Designing a small helical binder for a YCII-related domain

How does a small protein hold on to a surface that mixes charge, grease and bare backbone? The target, a YCII-related domain-containing protein from Actinomycetes, poses that problem at a site built from helices and strands. Glutamates and arginines lie among aromatic residues and glycines, and any polar group that a binder covers gives up water and needs a partner in return.

The target sequence, which may be one domain of the full protein: MTEYMILLHGDERVWAEADETARRRAYERHGEFSRLAGERGHRITGGAELAVAAAATVVRGTAEGVSISEGPYAETVEQLGGFYLVETDDLPDLLQLVGIISDGEPVEVRPTVTETADQAETAGTIPTTQGP

The starting binder, 78 residues long: SSERSEEQVRELLDVALNYARRFNPGVPENYLRWVFFGYAFDASPEELEEFLRGLLPQFLSDDQIDEVIEEVLKVARQ

Modelled complex:
């Protein structure tokens, strides 16, 4: 299986202003995604909803020491609000399921960098596309 | 009124997490809290069971899953 991180970005003001019905529908989509992912052989190994960006701490190492500040890394409208870690052998199917939690907002799916033989072997040898 | 209040959903979640944690302290509680909380508002007891049987095999044995589900359903059906 290959590991992917699913990154959910969004405008926190939209979430803060959502009524109870809209919030429940969002959580239901996450529940349905998680259930279907498990049923279809994807392995969710972690995830969390994140607190608002104002609760973040940003640390920068400088030549003069460590700089610590409160608030988000960047002053942008869209902030990271949640993530999953998922292992799968069927990325196309996983991407279809991710559509359940998108609801018009972008969801980024990106492989994690691992010490797999596949990455090292690909860099040293390039397999051809001819199959059996 | 809703089928379950937020307080009732928190009770279901607390039962599920308490038993899952006892069986496996490494269970990803924040993930389970996130996805179970949202699902439990409108889910029937049968749908709750199906949901947990889809998720919990990654963390628990079959006998442990049966116990978690039994305890969750006791609360869901009261």
């Amino acid at each position: 299986m290959t590991e992917y991180m699913i990154l959910l970005h969004g405008d926190e003001r939209v979430w803060a202003e959502a009524d109870e019905t809209a919030r429940r529908r969002a959580y239901e989509r996450h529940g349905e995604f998680s259930r279907l992912a498990g049923e279809r052989g994807h392995r969710i190994t972690g995830g969390a909803e994140l607190a608002v960006a104002a609760a973040a701490t940003v640390v920068r190492g400088t030549a003069e020491g460590v700089s610590i500040s409160e608030g988000p890394y960047a002053e942008t409208v869209e902030q990271l609000g949640g993530f999953y870690l998922v292992e799968t052998d069927d990325l196309p199917d996983l991407l279809q399921l991710v559509g359940i939690i998108s609801d018009g907002e972008p969801v980024e799916v990106r492989p994690t960098v691992t010490e797999t033989a596949d990455q090292a072997e690909t860099a040293g040898t390039i397999p051809t596309t001819q199959g059996p | 009124s809703s089928e379950r209040s937020e307080e009732q959903v928190r009770e279901l979640l607390d039962v599920a997490l308490n038993y899952a944690r006892r069986f496996n302290p490494g269970v990803p509680e924040n993930y389970l809290r996130w996805v179970f909380f949202g699902y439990a508002f409108d889910a029937s007891p049968e749908e709750l069971e199906e949901f947990l049987r889809g998720l919990l095999p990654q963390f628990l044995s079959d006998d442990q899953i049966d116990e978690v589900i039994e305890e969750v359903l006791k609360v869901a059906r009261q």

All structures and binding outcomes here are computed, and none is measured. Each design makes one or more replacements in the template, meaning the best binder so far. At the start, the binder meets the target through its second and third helices.

Would you keep the V35Q design or drop it?

Prediction: Drop it; modelled binding suffers. In the template, V35 on the second helix rests against target H30 and S34. With glutamine there, the binder cannot be placed with confidence. A longer, polar side chain probably fits poorly where a compact hydrocarbon lies against the target's helix.

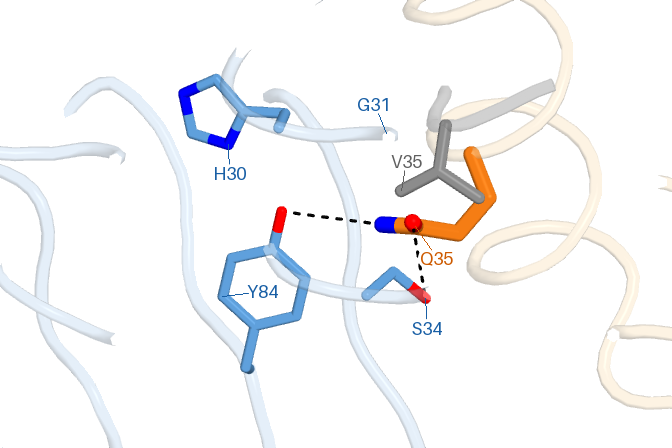
Binder replacement V35Q beside target H30, G31, S34 and Y84, with the old side chain gray, the new one orange and target residues blue. In every panel, a dashed line is a polar contact in that particular model; only those that persist from model to model count as bonds in the text.

Does F51Y leave binding intact?

Prediction: Yes, and it improves computed binding. On the binder's third helix, both the old and the new ring lie against target G31 and R35, while binder V35 loses its contact with target H30. The added hydroxyl may suit these partly polar surroundings, but the contacts do not explain the gain. Y51 joins the template.

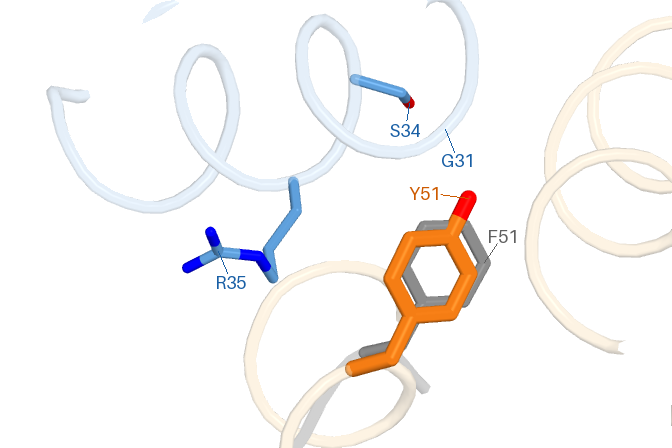
F51Y on the binder, with target G31, S34 and R35.

Does the Q58F design enhance binding to the target?

Prediction: No, it greatly reduces expected binding. Q58, on the binder's third helix, forms a hydrogen bond to the backbone of target I44. Phenylalanine's side chain cannot make that bond, and no reliable complex emerges, which suggests that this spot needs a polar partner.

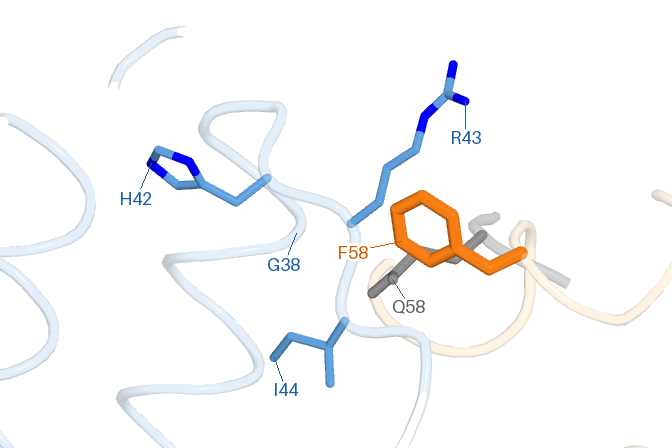
Binder Q58F near target G38, H42, R43 and I44.

Gain, loss or no change from E3Q, Y31K and Y39F together?

Prediction: A large loss. Binder Y31, on the second helix, nestles against target I44, G46, G47 and Y84, hydrogen-bonds to S34 and shares a backbone hydrogen bond with G47. Binder E3 and Y39 only graze target R24 and Y27, respectively. The new design finds no convincing position. Trading a broad ring for a charged, flexible lysine is the likeliest cause, although the three effects cannot be separated.

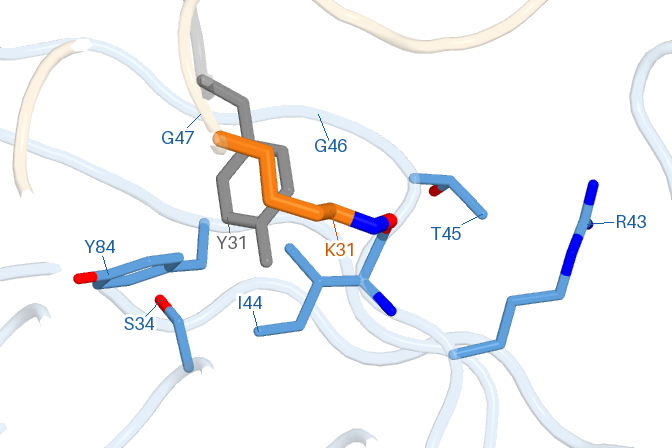
Binder Y31K among target S34, I44, G46, G47 and Y84.

Would you keep or drop a design carrying W34Q, V35W and D42Y?

Prediction: Drop it; binding is expected to suffer. All three sit on the binder's second helix. W34 spreads across target Y27, H30, G47 to E49 and G82 to Y84, binder V35 touches target S34, and binder D42 lies near the similarly charged target E28. The resulting placement is uncertain. Losing the large ring at 34 or crowding position 35 may outweigh any relief of charge repulsion.

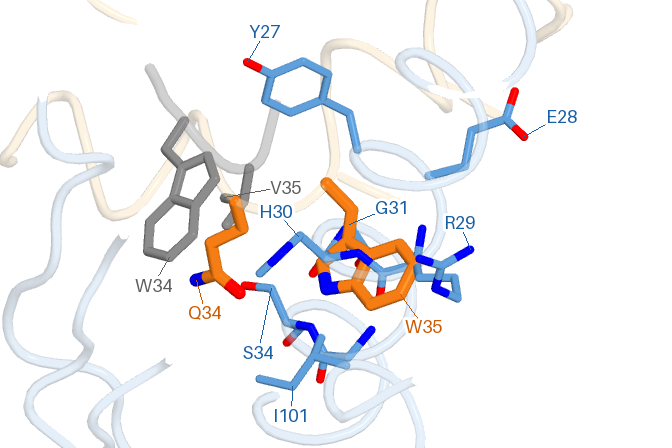
W34Q and V35W laid onto the template's pose, with target residues including Y27, H30, G31 and S34.

Do P28H, W34Y and L55A leave binding intact?

Prediction: No, they severely impair modelled binding, leaving no trustworthy complex. In the template, loop residue P28 brushes target T45 and G46, and third-helix L55 brushes target S34, whereas W34 is extensively engaged. Tyrosine may be too small to stand in for tryptophan, though losing a rigid proline or a bulky leucine could also unsettle the binder.

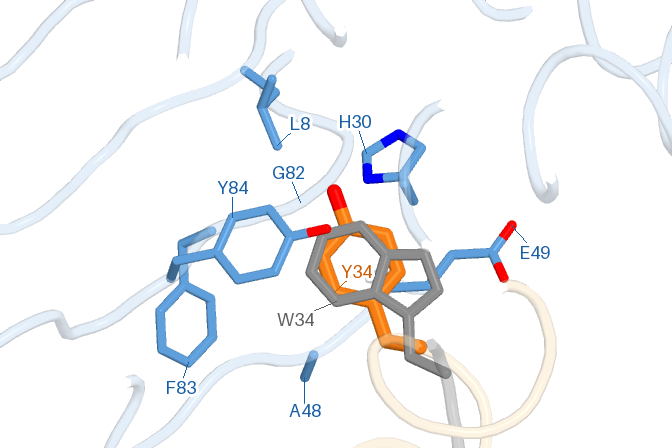
Binder W34Y surrounded by target L8, H30, A48, E49 and G82 to Y84.

Does N30M enhance the binder's hold on the target?

Prediction: No, computed binding falls sharply. N30, on the binder's second helix, makes only glancing contact with target G47 and A48, and the methionine design has no well-defined docking position. So light a contact does not explain so large a loss.

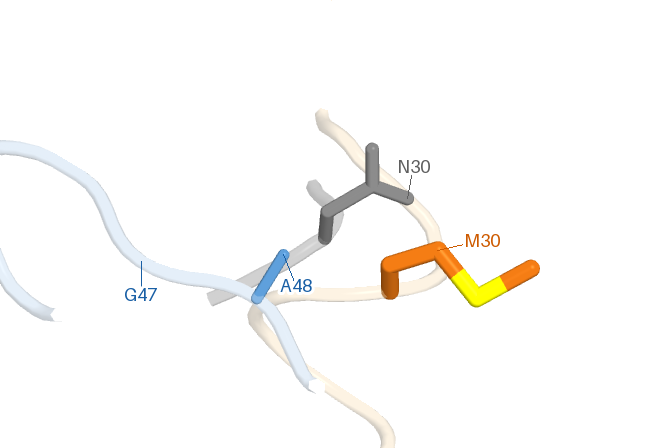
N30M on the binder, next to target G47 and A48.

Gain, loss or no change from F41Q?

Prediction: Loss. F41, on the binder's second helix, leans on target R24, and with glutamine the arrangement of the two proteins becomes doubtful. An aromatic ring can lie along an arginine side chain, and in this template a smaller amide may be a poor substitute.

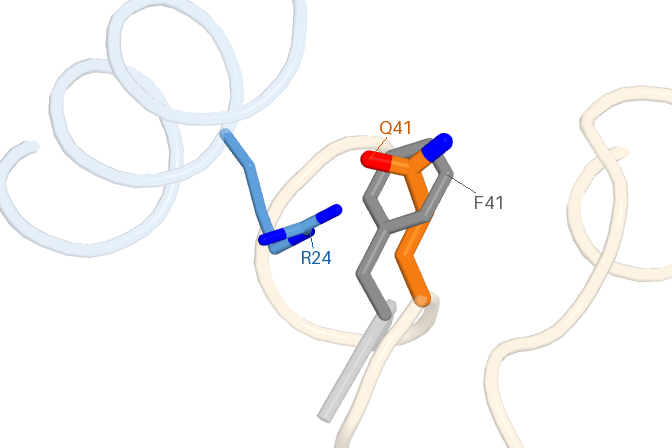
Binder F41Q alongside target R24.

Would you keep the combination of Y51S, L55V and F59L?

Prediction: Drop it; expected binding suffers badly. On the binder's third helix, Y51 covers target G31 and R35, while binder L55 and F59 just reach target S34 and I44, respectively. All three side chains shrink, and no dependable pose results. The helix plausibly needs their bulk for contact or for folding, but no single replacement can be blamed.

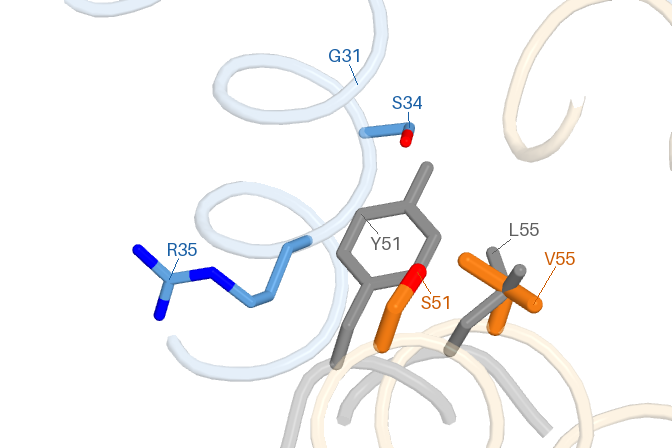
Binder Y51S and L55V facing target G31, S34 and R35.

Do E6K, F37G and F59Y leave binding intact?

Prediction: Yes, and they greatly improve modelled binding. Where binder F59 only skims target I44, Y59 hydrogen-bonds to its backbone. Binder positions 6 and 37, on the first and second helices, have no lasting target contact in either the template or this design.

The interface also shifts. Binder V35 regains target H30, binder Y39 settles against target Y27, and binder D42 comes near the negative target E20. Meanwhile binder W34 lets go of target Y27 and G47, and binder F41 leaves target R24, so that contact appears dispensable here. The new hydrogen bond is an attractive explanation, but the credit belongs to the set, and all three replacements enter the template.

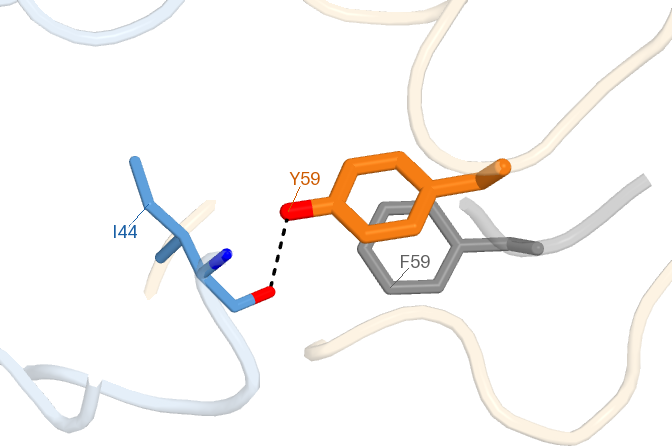
Binder F59Y beside target I44.

Does the W34M design enhance binding?

Prediction: No, it strongly reduces computed binding. Binder W34 contacts target L8, H30, A48, E49 and Y84; methionine keeps A48, E49 and Y84 but loses L8 and H30. Elsewhere, binder D42 trades contact with target E20 for a salt bridge to target R24, and binder Y51 parts from target Y27. A thin, flexible chain apparently cannot fill the space of tryptophan's double ring, even though both are hydrophobic.

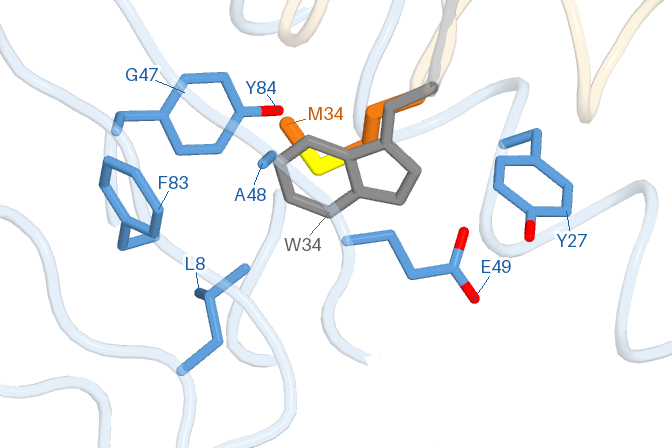
Binder W34M with target L8, Y27, A48, E49 and Y84.

Gain, loss or no change from D42T?

Prediction: Gain. Binder D42 presses its negative charge close to target E20. Neutral threonine keeps the contact with E20 and forms hydrogen bonds with target R24, including one through backbone. Binder W34 also picks up target G82 and F83, while binder Y51 loses target Y27. Exchanging repulsion for hydrogen bonding probably accounts for the benefit, and T42 is carried forward.

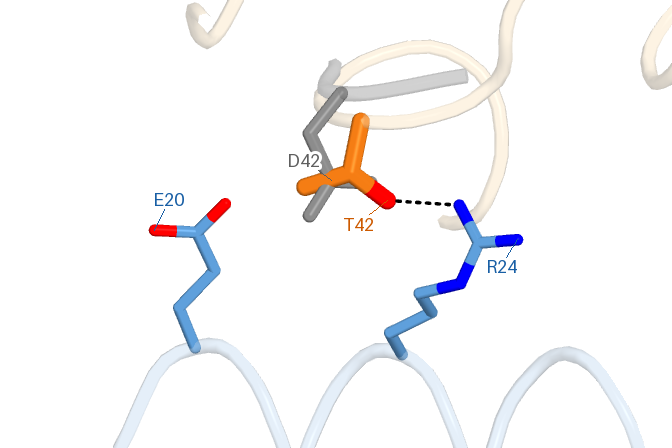
Binder D42T with target E20 and R24.

Would you keep V35S or drop it?

Prediction: Drop it; modelled binding suffers greatly. Binder V35 sits against target H30, and the serine design cannot be positioned reliably. Since both the longer glutamine and the smaller serine fare worse, the likely requirement is valine's compact nonpolar surface.

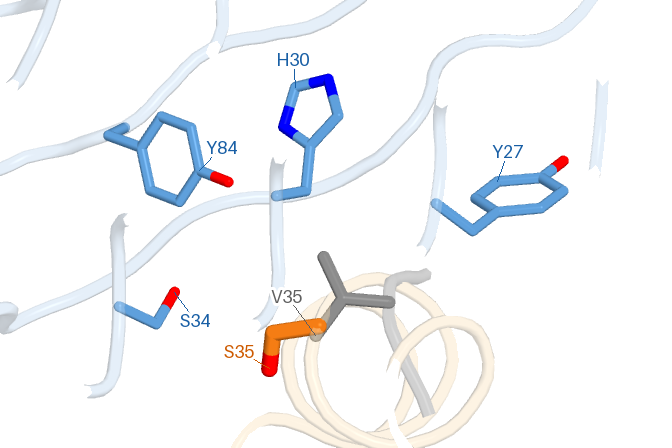
Binder V35S near target Y27, H30, S34 and Y84.

Does Y39L leave binding intact?

Prediction: No, it impairs expected binding. Y39, on the binder's second helix, spans target R24, Y27 and E28, whereas leucine misses R24. Binder Y51 also loses its hydrogen bonds to the backbone of target Y27 and G31, along with its packing against G31. New contacts from binder Y31 to target S34 and G46, and from binder W34 to target G47, seem not to compensate. The longer ring may help seat both helices.

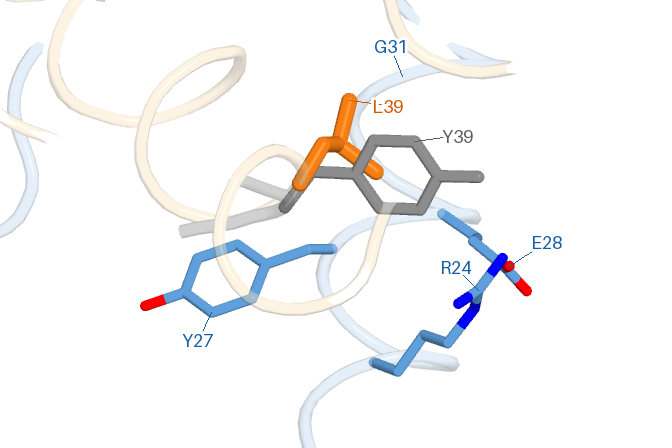
Binder Y39L opposite target R24, Y27, E28 and G31.

Does T42N enhance binding to the target?

Prediction: No, computed binding is about the same. Asparagine retains the backbone hydrogen bond with target R24 but gives up threonine's other bond to R24 and its contact with target E20. This suggests that shedding aspartate's charge matters more than those particular contacts. The template keeps T42.

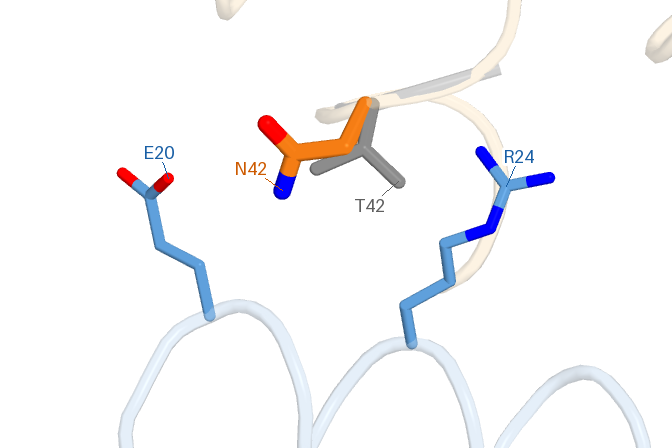
Binder T42N beside target E20 and R24.

Gain, loss or no change from S1G?

Prediction: Essentially no change. Serine at the binder's amino terminus scarcely reaches target E20, and glycine makes no persistent contact. This end of the chain seems to contribute little, and S1 stays.

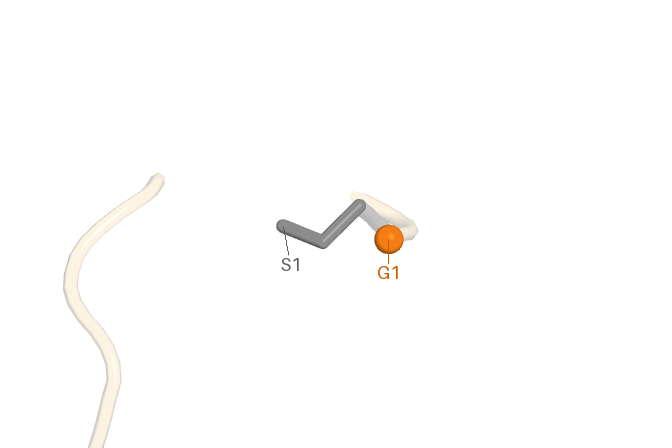
S1G on the binder, with no target residue close enough to draw.

Would you keep or drop a design with D14P, G37F and T42D?

Prediction: Drop it; binding is expected to suffer heavily, and no clear bound arrangement appears. Binder T42 touches target E20 and bonds with R24, so aspartate would return a negative charge to E20's neighborhood. Binder D14 and G37 have no steady hold on the target, but proline could disrupt the first helix, and phenylalanine restores bulk to the second. Any of these may contribute.

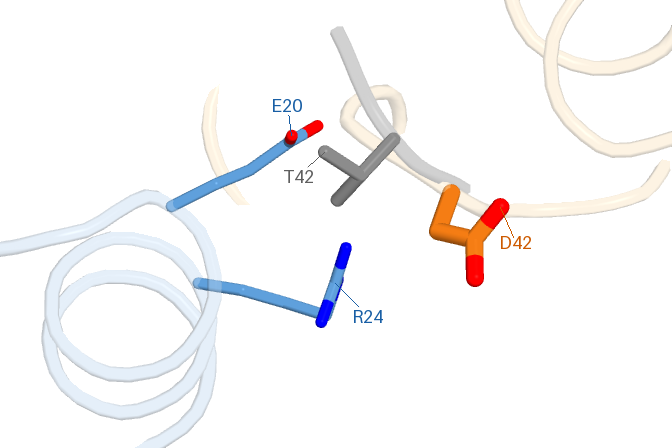
Binder T42D next to target E20 and R24.

The best design overall carries E6K, F37G, D42T, F51Y and F59Y. It is predicted to bind far better than the starting binder, and its interface is modelled with confidence.

Its sequence: SSERSKEQVRELLDVALNYARRFNPGVPENYLRWVFGGYAFTASPEELEEYLRGLLPQYLSDDQIDEVIEEVLKVARQ

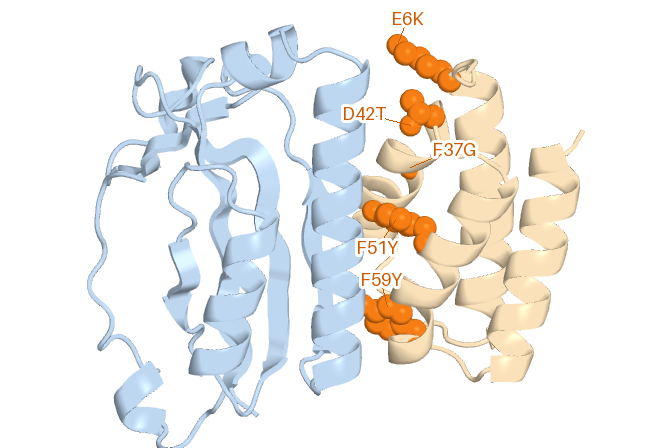
The whole final complex, with the target pale blue, the binder pale orange and side chains that differ from the start as orange spheres.

What, then, does this target want from a binder? The predictions favor an aromatic core on the binder's second helix. Tyrosine at 31 lies against target I44, G47 and Y84 and bonds to S34, while tryptophan at 34 reaches from target H30 across the strand residues L8, A48, E49 and G82 to Y84. Beside them, a compact nonpolar valine at 35 meets target H30, and tyrosine at 39 covers target R24, Y27 and E28.

Around that core, they favor hydrogen bonds from the third helix to the target's backbone: binder Y51 to target Y27 and G31, binder Q58 to target S34 and I44, and binder Y59 to target I44. Near target E20 and R24, binder position 42 does best with a small, neutral, polar residue such as threonine or asparagine, while binder E47 supplies a salt bridge to R24.

The predictions argue against shrinking binder W34 or Y39, making position 35 polar, putting phenylalanine at 58 or placing a negative charge at 42. They also favor keeping binder N30 and F41, even though neither is prominent in the final interface.